Student: The target is a mannosyl-glycoprotein endo-beta-N-acetylglucosaminidase from Peptacetobacter, possibly just one domain: MFNKNNISGLSHTTKEELSFAVNKLKPNNALSNLTEYFLKAEKNYDINAVILLSIACLESNYGLSKLAKDKNNLFGIDARDSLQGKPNYGKDFETKEDCIDHAGHRLGMQYLKRDSKADWRYCGGKQDIYSVGKKWCTRTSWADSVLSVATRLEKAIEEYRGLEKVDYEKKYKELKSKLEELVKELEND

The starting binder is a nanobody: QVQLVESGGGLVQAGGSLRLSCGASGTDFTIYIMGWYRQASGKQRELVASITAGGRTEYADSVKGRFTISRDNAKNTVYLQMNSLKPEDTAVYYCKAQRWKSGKEYDYWGQGTQVTVSS

Backbone model:
Amino acid sequence: MFNKNNISGLSHTTKEELSFAVNKLKPNNALSNLTEYFLKAEKNYDINAVILLSIACLESNYGLSKLAKDKNNLFGIDARDSLQGKPNYGKDFETKEDCIDHAGHRLGMQYLKRDSKADWRYCGGKQDIYSVGKKWCTRTSWADSVLSVATRLEKAIEEYRGLEKVDYEKKYKELKSKLEELVKELEND
Amino acid sequence: QVQLVESGGGLVQAGGSLRLSCGASGTDFTIYIMGWYRQASGKQRELVASITAGGRTEYADSVKGRFTISRDNAKNTVYLQMNSLKPEDTAVYYCKAQRWKSGKEYDYWGQGTQVTVSS
Repeated sequence: MFNKNNISGLSHTTKEELSFAVNKLKPNNALSNLTEYFLKAEKNYDINAVILLSIACLESNYGLSKLAKDKNNLFGIDARDSLQGKPNYGKDFETKEDCIDHAGHRLGMQYLKRDSKADWRYCGGKQDIYSVGKKWCTRTSWADSVLSVATRLEKAIEEYRGLEKVDYEKKYKELKSKLEELVKELEND
Repeated sequence: QVQLVESGGGLVQAGGSLRLSCGASGTDFTIYIMGWYRQASGKQRELVASITAGGRTEYADSVKGRFTISRDNAKNTVYLQMNSLKPEDTAVYYCKAQRWKSGKEYDYWGQGTQVTVSS
């Protein structure tokens, strides 16, 4: 679903799988109804939706942080330490969906873009989570924290897929029984 | 707001080729999904090809294998290479830039360029 050595590309997930996974990790979150927008950013900007969602979970405490509530800011965009406690601490977004699109564009088209190799603000063509973390955040543990969330989301998605398989098997058996009953009824005519 | 200007249309014989260009101005090109649409006389406008900022493409079945969409983000330009043209490809071709914001989809259109394929 994701690769720590290359955080671009498709997660091969659905909004329902991502929503279940976030709800599993944090039942009272503010992100589970936004999972389609992580997939839209993946499609447009080639940033892995599981990774993008993991960053939002980490940076916004599953959408429950003060910045998320006050400014719709799920990623700590422009939340510089020197600005803490000031009105311009963190970028203001009209909606959380706009914040997801902005972060997806910044990561997919700017941080990971090969054309920005000479730009010291970005990763110089490197696509691993650690190289991104060096430019995104001052905390050295950031990349490992993102990967911890991503691994937990992946496990929850695998659980969801297992539940779906059992449900399809039940429905198949129920349909087969109904068809067998219909055949018996036709034979008695 | 993005402004779009198409070019490269014209008259061409069946089996020939044309390359359409669409230049974008007024905003960051890399936030848009770009597309080419066409409208033949008396018909509805239809999707021909689309390309995401990251380079993912989609094509209408009627043009697969003949048309190629591409974009140059550094030049704010999207292209449609049209090969093996047929009279049925005759239409006005429109460039579209698409984004979503606040749960709403925004579409921006160029003025169109005429492509005429003669038999």

How does it sit, numbering each chain sequentially?

Tutor: Every structure and binding effect here is a computed prediction rather than a measurement. The binder's CDR1 lies against target N44, H105 and M109, its CDR2 pairs backbones with target N44, and its CDR3 reaches the target's acidic E94, E97 and D98.

Student: One variant combines D28S and I33V. Binder D28 grazes target H105, and binder I33 rests against target N44. Which binds more strongly, variant or start?

Tutor: The start, by a wide predicted margin. The variant has no reliable placement. Valine may reach target N44 less well, but either edit could be responsible.

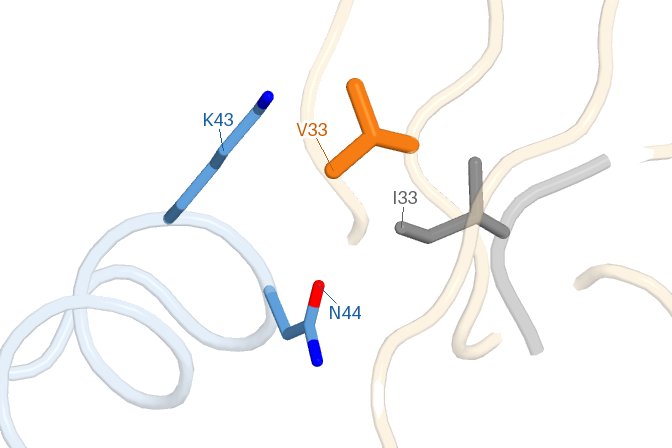
I33V beside target K43 and N44, with the old side chain gray, the new one orange and target residues blue. These views use one predicted model apiece and draw its polar contacts as dashes; a bond that most other predictions lack is treated as absent in the text.

Student: Binder T52 touches target N44, and binder S102 hydrogen-bonds to target D98. Do T52I and S102K give the target a stronger partner?

Tutor: No, a much weaker one is predicted, with no dependable pose. Lysine might suit an acidic patch, but perhaps cannot replace serine's short-range hydrogen bond.

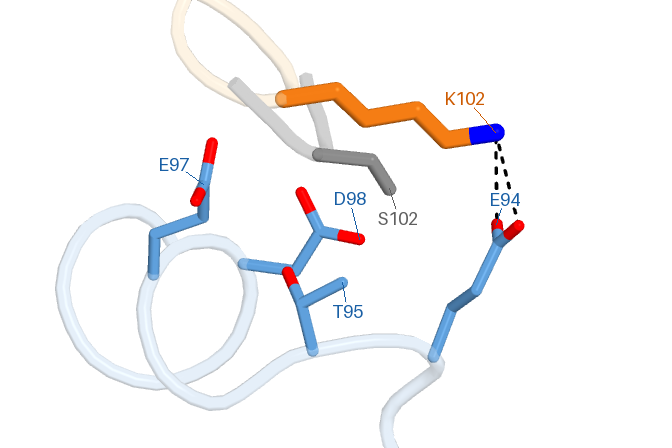
S102K near target E94, E97 and D98.

Student: Binder I33 and T52 both contact target N44. Does pairing I33H with T52H improve binding?

Tutor: No, predicted binding is far worse. The new contacts are uncertain, though two rings may crowd that asparagine.

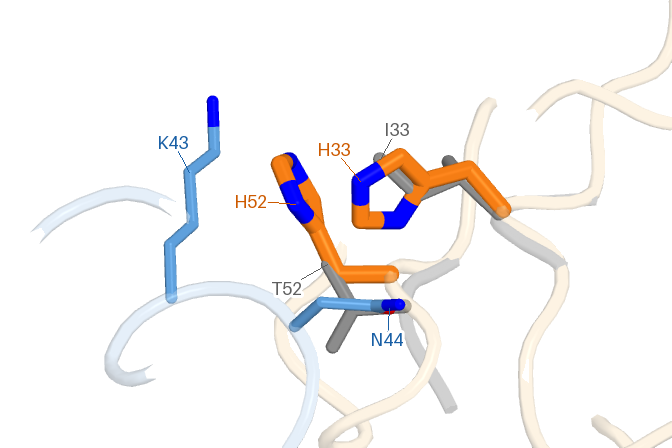
I33H and T52H overlaid on the earlier pose, beside target K43 and N44.

Student: Binder I33 meets target N44, while binder K101 forms salt bridges with target E94 and D98. Is binding gained or reduced with I33V and K101S?

Tutor: Sharply reduced in the prediction, leaving the pose unresolved. Losing the charge could matter, but I33V also appears in an earlier setback.

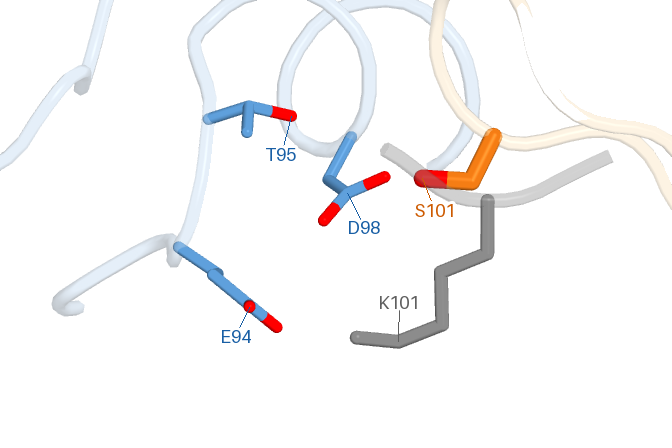
K101S overlaid on the earlier pose, near target E94 and D98.

Student: Binder Y32 only brushes target N44, which binder T52 lies against. Do Y32W and T52I raise, lower or preserve binding?

Tutor: They greatly lower predicted binding, and no clear arrangement emerges. Both add bulk where space may be tight.

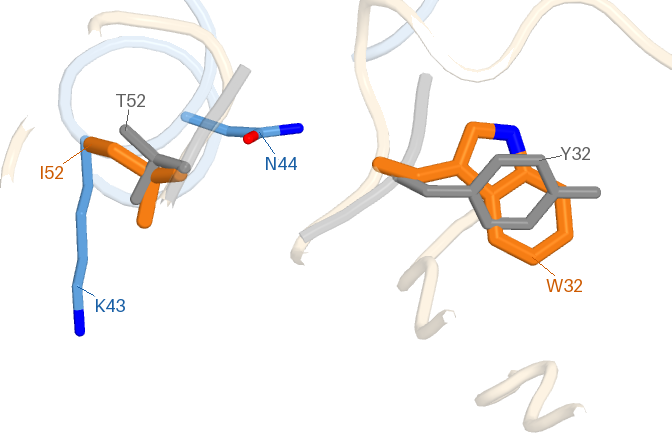
T52I and Y32W overlaid on the earlier pose, beside target K43 and N44.

Student: Binder T30 hydrogen-bonds to target H105 and touches target M109; binder G54 pairs backbones with target N44. Suppose T30I and G54T are introduced. What happens?

Tutor: Binding is expected to weaken severely. There are no trustworthy contacts to explain it, but isoleucine lacks threonine's hydroxyl, and a branched residue replacing glycine could strain the loop.

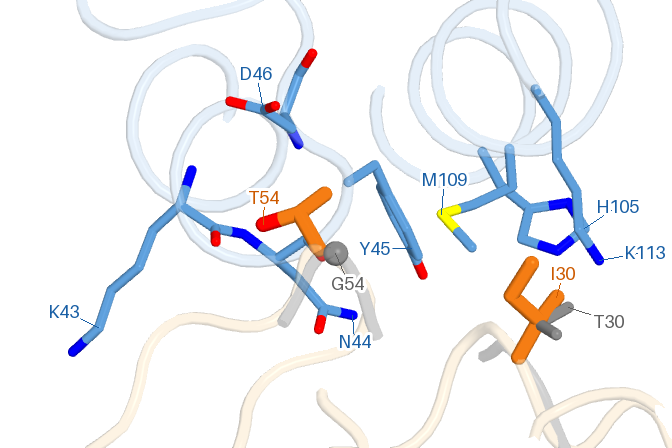
T30I and G54T overlaid on the earlier pose, near target N44, H105 and M109.

Student: Binder D28 skims target H105. Binder A53 hydrogen-bonds to target N44 and nestles against target Y45 and M109, while binder R56 touches target L10 and salt-bridges target D46. How does a variant with D28E, A53L and R56K rank against the start?

Tutor: The start is predicted to bind far more strongly, and the variant's position is unclear. The charges are conserved, so I suspect leucine's size or the altered reach of the charged groups.

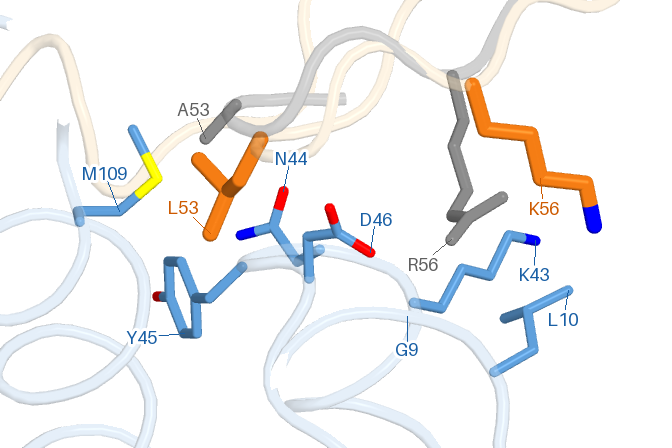
A53L and R56K overlaid on the earlier pose, near target L10, Y45, D46 and M109.

Student: Binder I31 leans on target H105, and binder T52 on target N44. Do I31W and T52A make a stronger partner?

Tutor: Yes, by prediction, and this becomes the best design so far. Binder W31 spans target H102 and H105, and its backbone hydrogen-bonds to target N44. Binder A52 still touches that asparagine, though binder K101 loses its salt bridge to target D98. The broad indole plausibly covers the histidines better, but neither edit is tested alone.

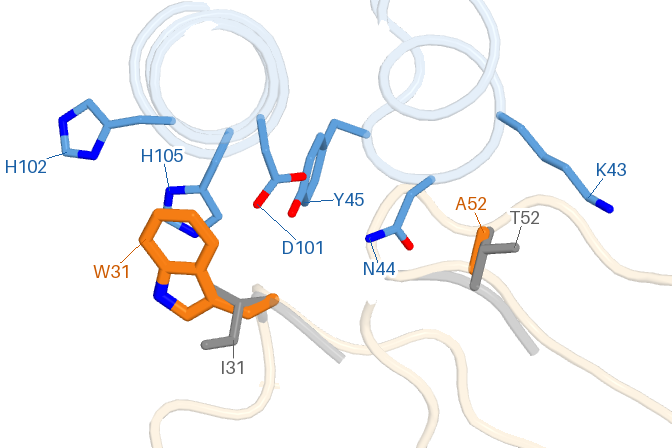
I31W and T52A beside target N44, H102 and H105.

Student: In that design, binder A53 and G54 pair backbones with target N44, and binder E58 salt-bridges target K43. Does adding A53Y, G54E and E58F improve binding?

Tutor: No, modelled binding is much worse, without a credible pose. Larger side chains may push the backbones apart, and phenylalanine cannot keep the salt bridge.

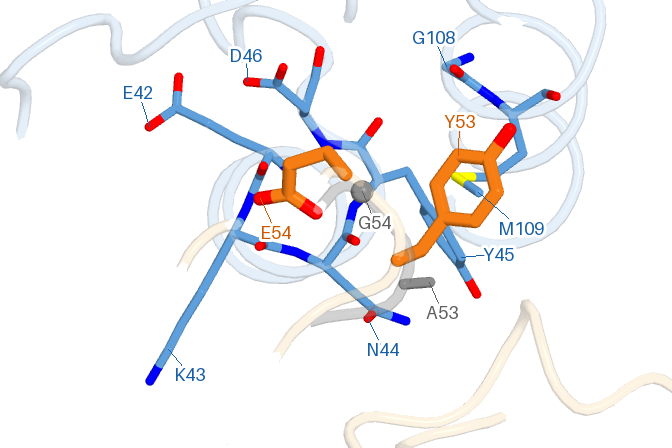
A53Y and G54E overlaid on the earlier pose, near target N44, Y45 and D46.

Student: Binder G54 bonds to target N44, while binder R56 and E58 pair with target D46 and K43, respectively. Is binding gained or reduced with G54N, R56N and E58D?

Tutor: Predicted binding is greatly reduced, and the placement is uncertain. Removing one charge and shortening the other side chain could disrupt both salt bridges.

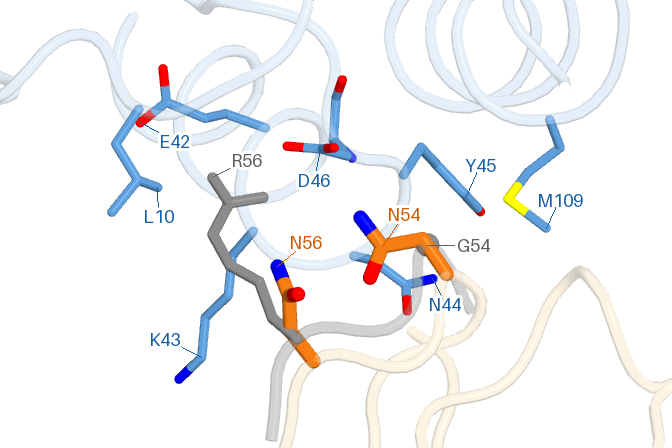
G54N and R56N near target K43, N44 and D46.

Student: Binder T30 hydrogen-bonds to target H105, and binder A53 fits against target N44, Y45 and M109. Do T30Q and A53Y raise, lower or preserve binding?

Tutor: They lower it steeply in the prediction. No convincing pose appears; tyrosine may simply be too big for alanine's niche.

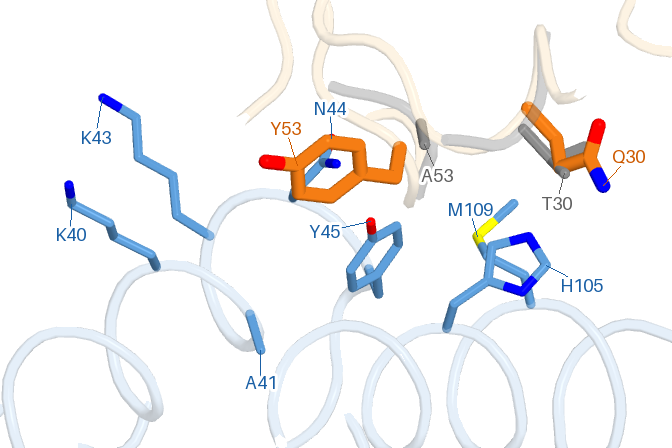
A53Y and T30Q overlaid on the earlier pose, near target Y45, H105 and M109.

Student: Binder E58 pairs with target K43, and binder K101 now only grazes target D98. What would E58Y with K101L do?

Tutor: Binding is expected to fall a long way, with the contacts unresolved. Since the lysine makes little contact, losing glutamate's salt bridge seems the likelier cause.

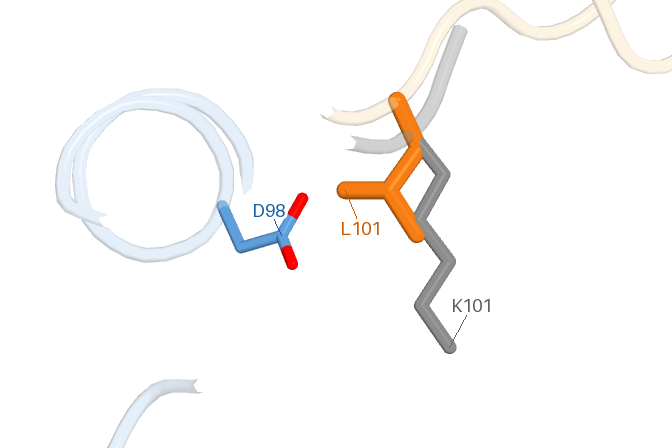
K101L overlaid on the earlier pose, beside target D98.

Student: Binder T30 bonds to target H105, and binder R56 meets target L10 and D46. Which binds more strongly, a variant with T30Q and R56N or the best design so far?

Tutor: The best design so far is predicted stronger. Binder Q30 only skims target Y45, H105 and M109. Binder N56 hydrogen-bonds to the backbone of target K43, which probably cannot repay the lost salt bridge and histidine bonds.

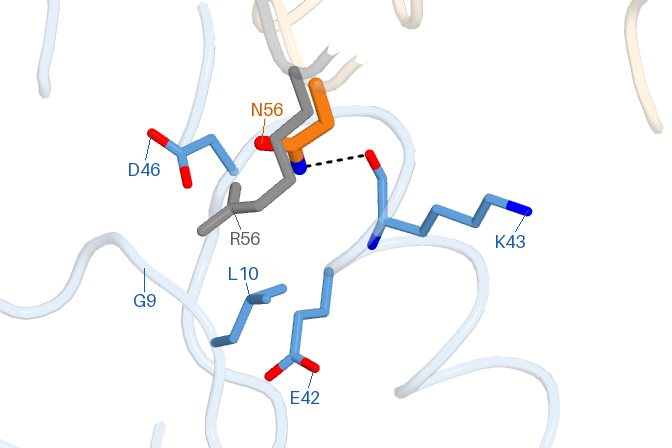
R56N near target L10, K43 and D46.

Student: Binder T30 and W31 hold target H105, with the tryptophan also covering target H102, and binder A53 adjoins target N44, Y45 and M109. Do T30Y, W31I and A53F make a stronger partner?

Tutor: No, a far weaker one is computed, with no settled placement. It may give up histidine coverage while forcing rings into cramped positions.

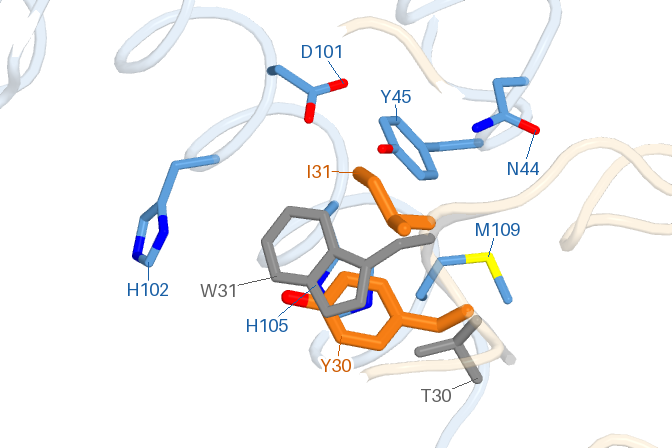
T30Y and W31I overlaid on the earlier pose, near target H102, H105 and M109.

Student: Binder A52 touches target N44, binder G54 bonds to its backbone, and binder W100 rests on target Y37 and E97. Does combining A52T, G54A and W100R improve binding?

Tutor: Yes, predicted binding improves, and all three edits are kept. Binder T52 touches target K43 and N44 and hydrogen-bonds to the lysine's backbone. Binder A54 retains the backbone bond and adds contact with target Y45 and D46, while binder R56 now touches target K43. Binder R100 salt-bridges target E97, though near the like charge of target K40.

Binder W31 and A53 each lose a hydrogen bond to target N44, but the backbone pairing survives. Closer packing and the new salt bridge may outweigh those costs; no single edit can take the credit.

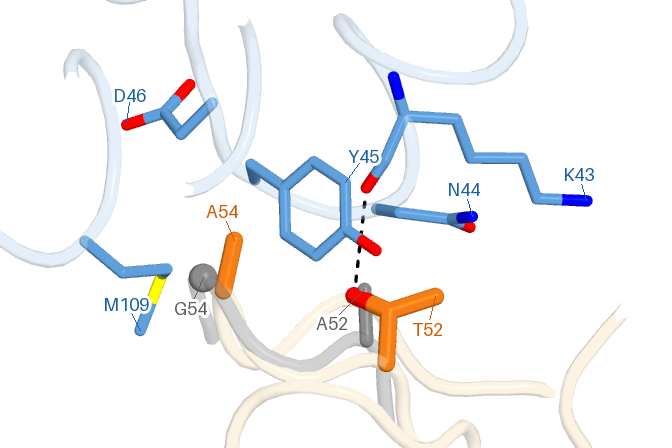
G54A and A52T beside target K43, N44, Y45 and D46.

Student: Which design is best overall?

Tutor: The one carrying I31W, G54A and W100R, with binder T52 restored: QVQLVESGGGLVQAGGSLRLSCGASGTDFTWYIMGWYRQASGKQRELVASITAAGRTEYADSVKGRFTISRDNAKNTVYLQMNSLKPEDTAVYYCKAQRRKSGKEYDYWGQGTQVTVSS

It is predicted to bind far better than the start, with moderate confidence in its interface.

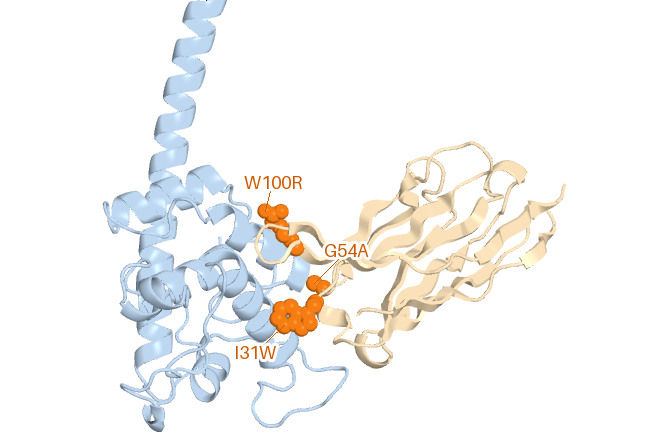
The whole final complex, with the target pale blue, the binder pale orange and side chains that differ from the start as orange spheres.

Student: What does this target want from a binder?

Tutor: The predictions favor a compact CDR2 pairing backbones with target N44: alanine at binder 53, alanine or glycine at 54, and threonine or alanine at 52, with binder I33 alongside. They favor binder T30's hydroxyl at target H105 and binder W31's broad ring across target H102 and H105. Around that core, binder R56, E58 and R100 complement target D46, K43 and E97, respectively, while binder S102 hydrogen-bonds to target E94 and D98.

Because the edits come in groups, each preference is an inference, but the predictions argue against bulk at binder 52 through 54, replacing binder T30 or I33, and removing the charges at binder 56 and 58.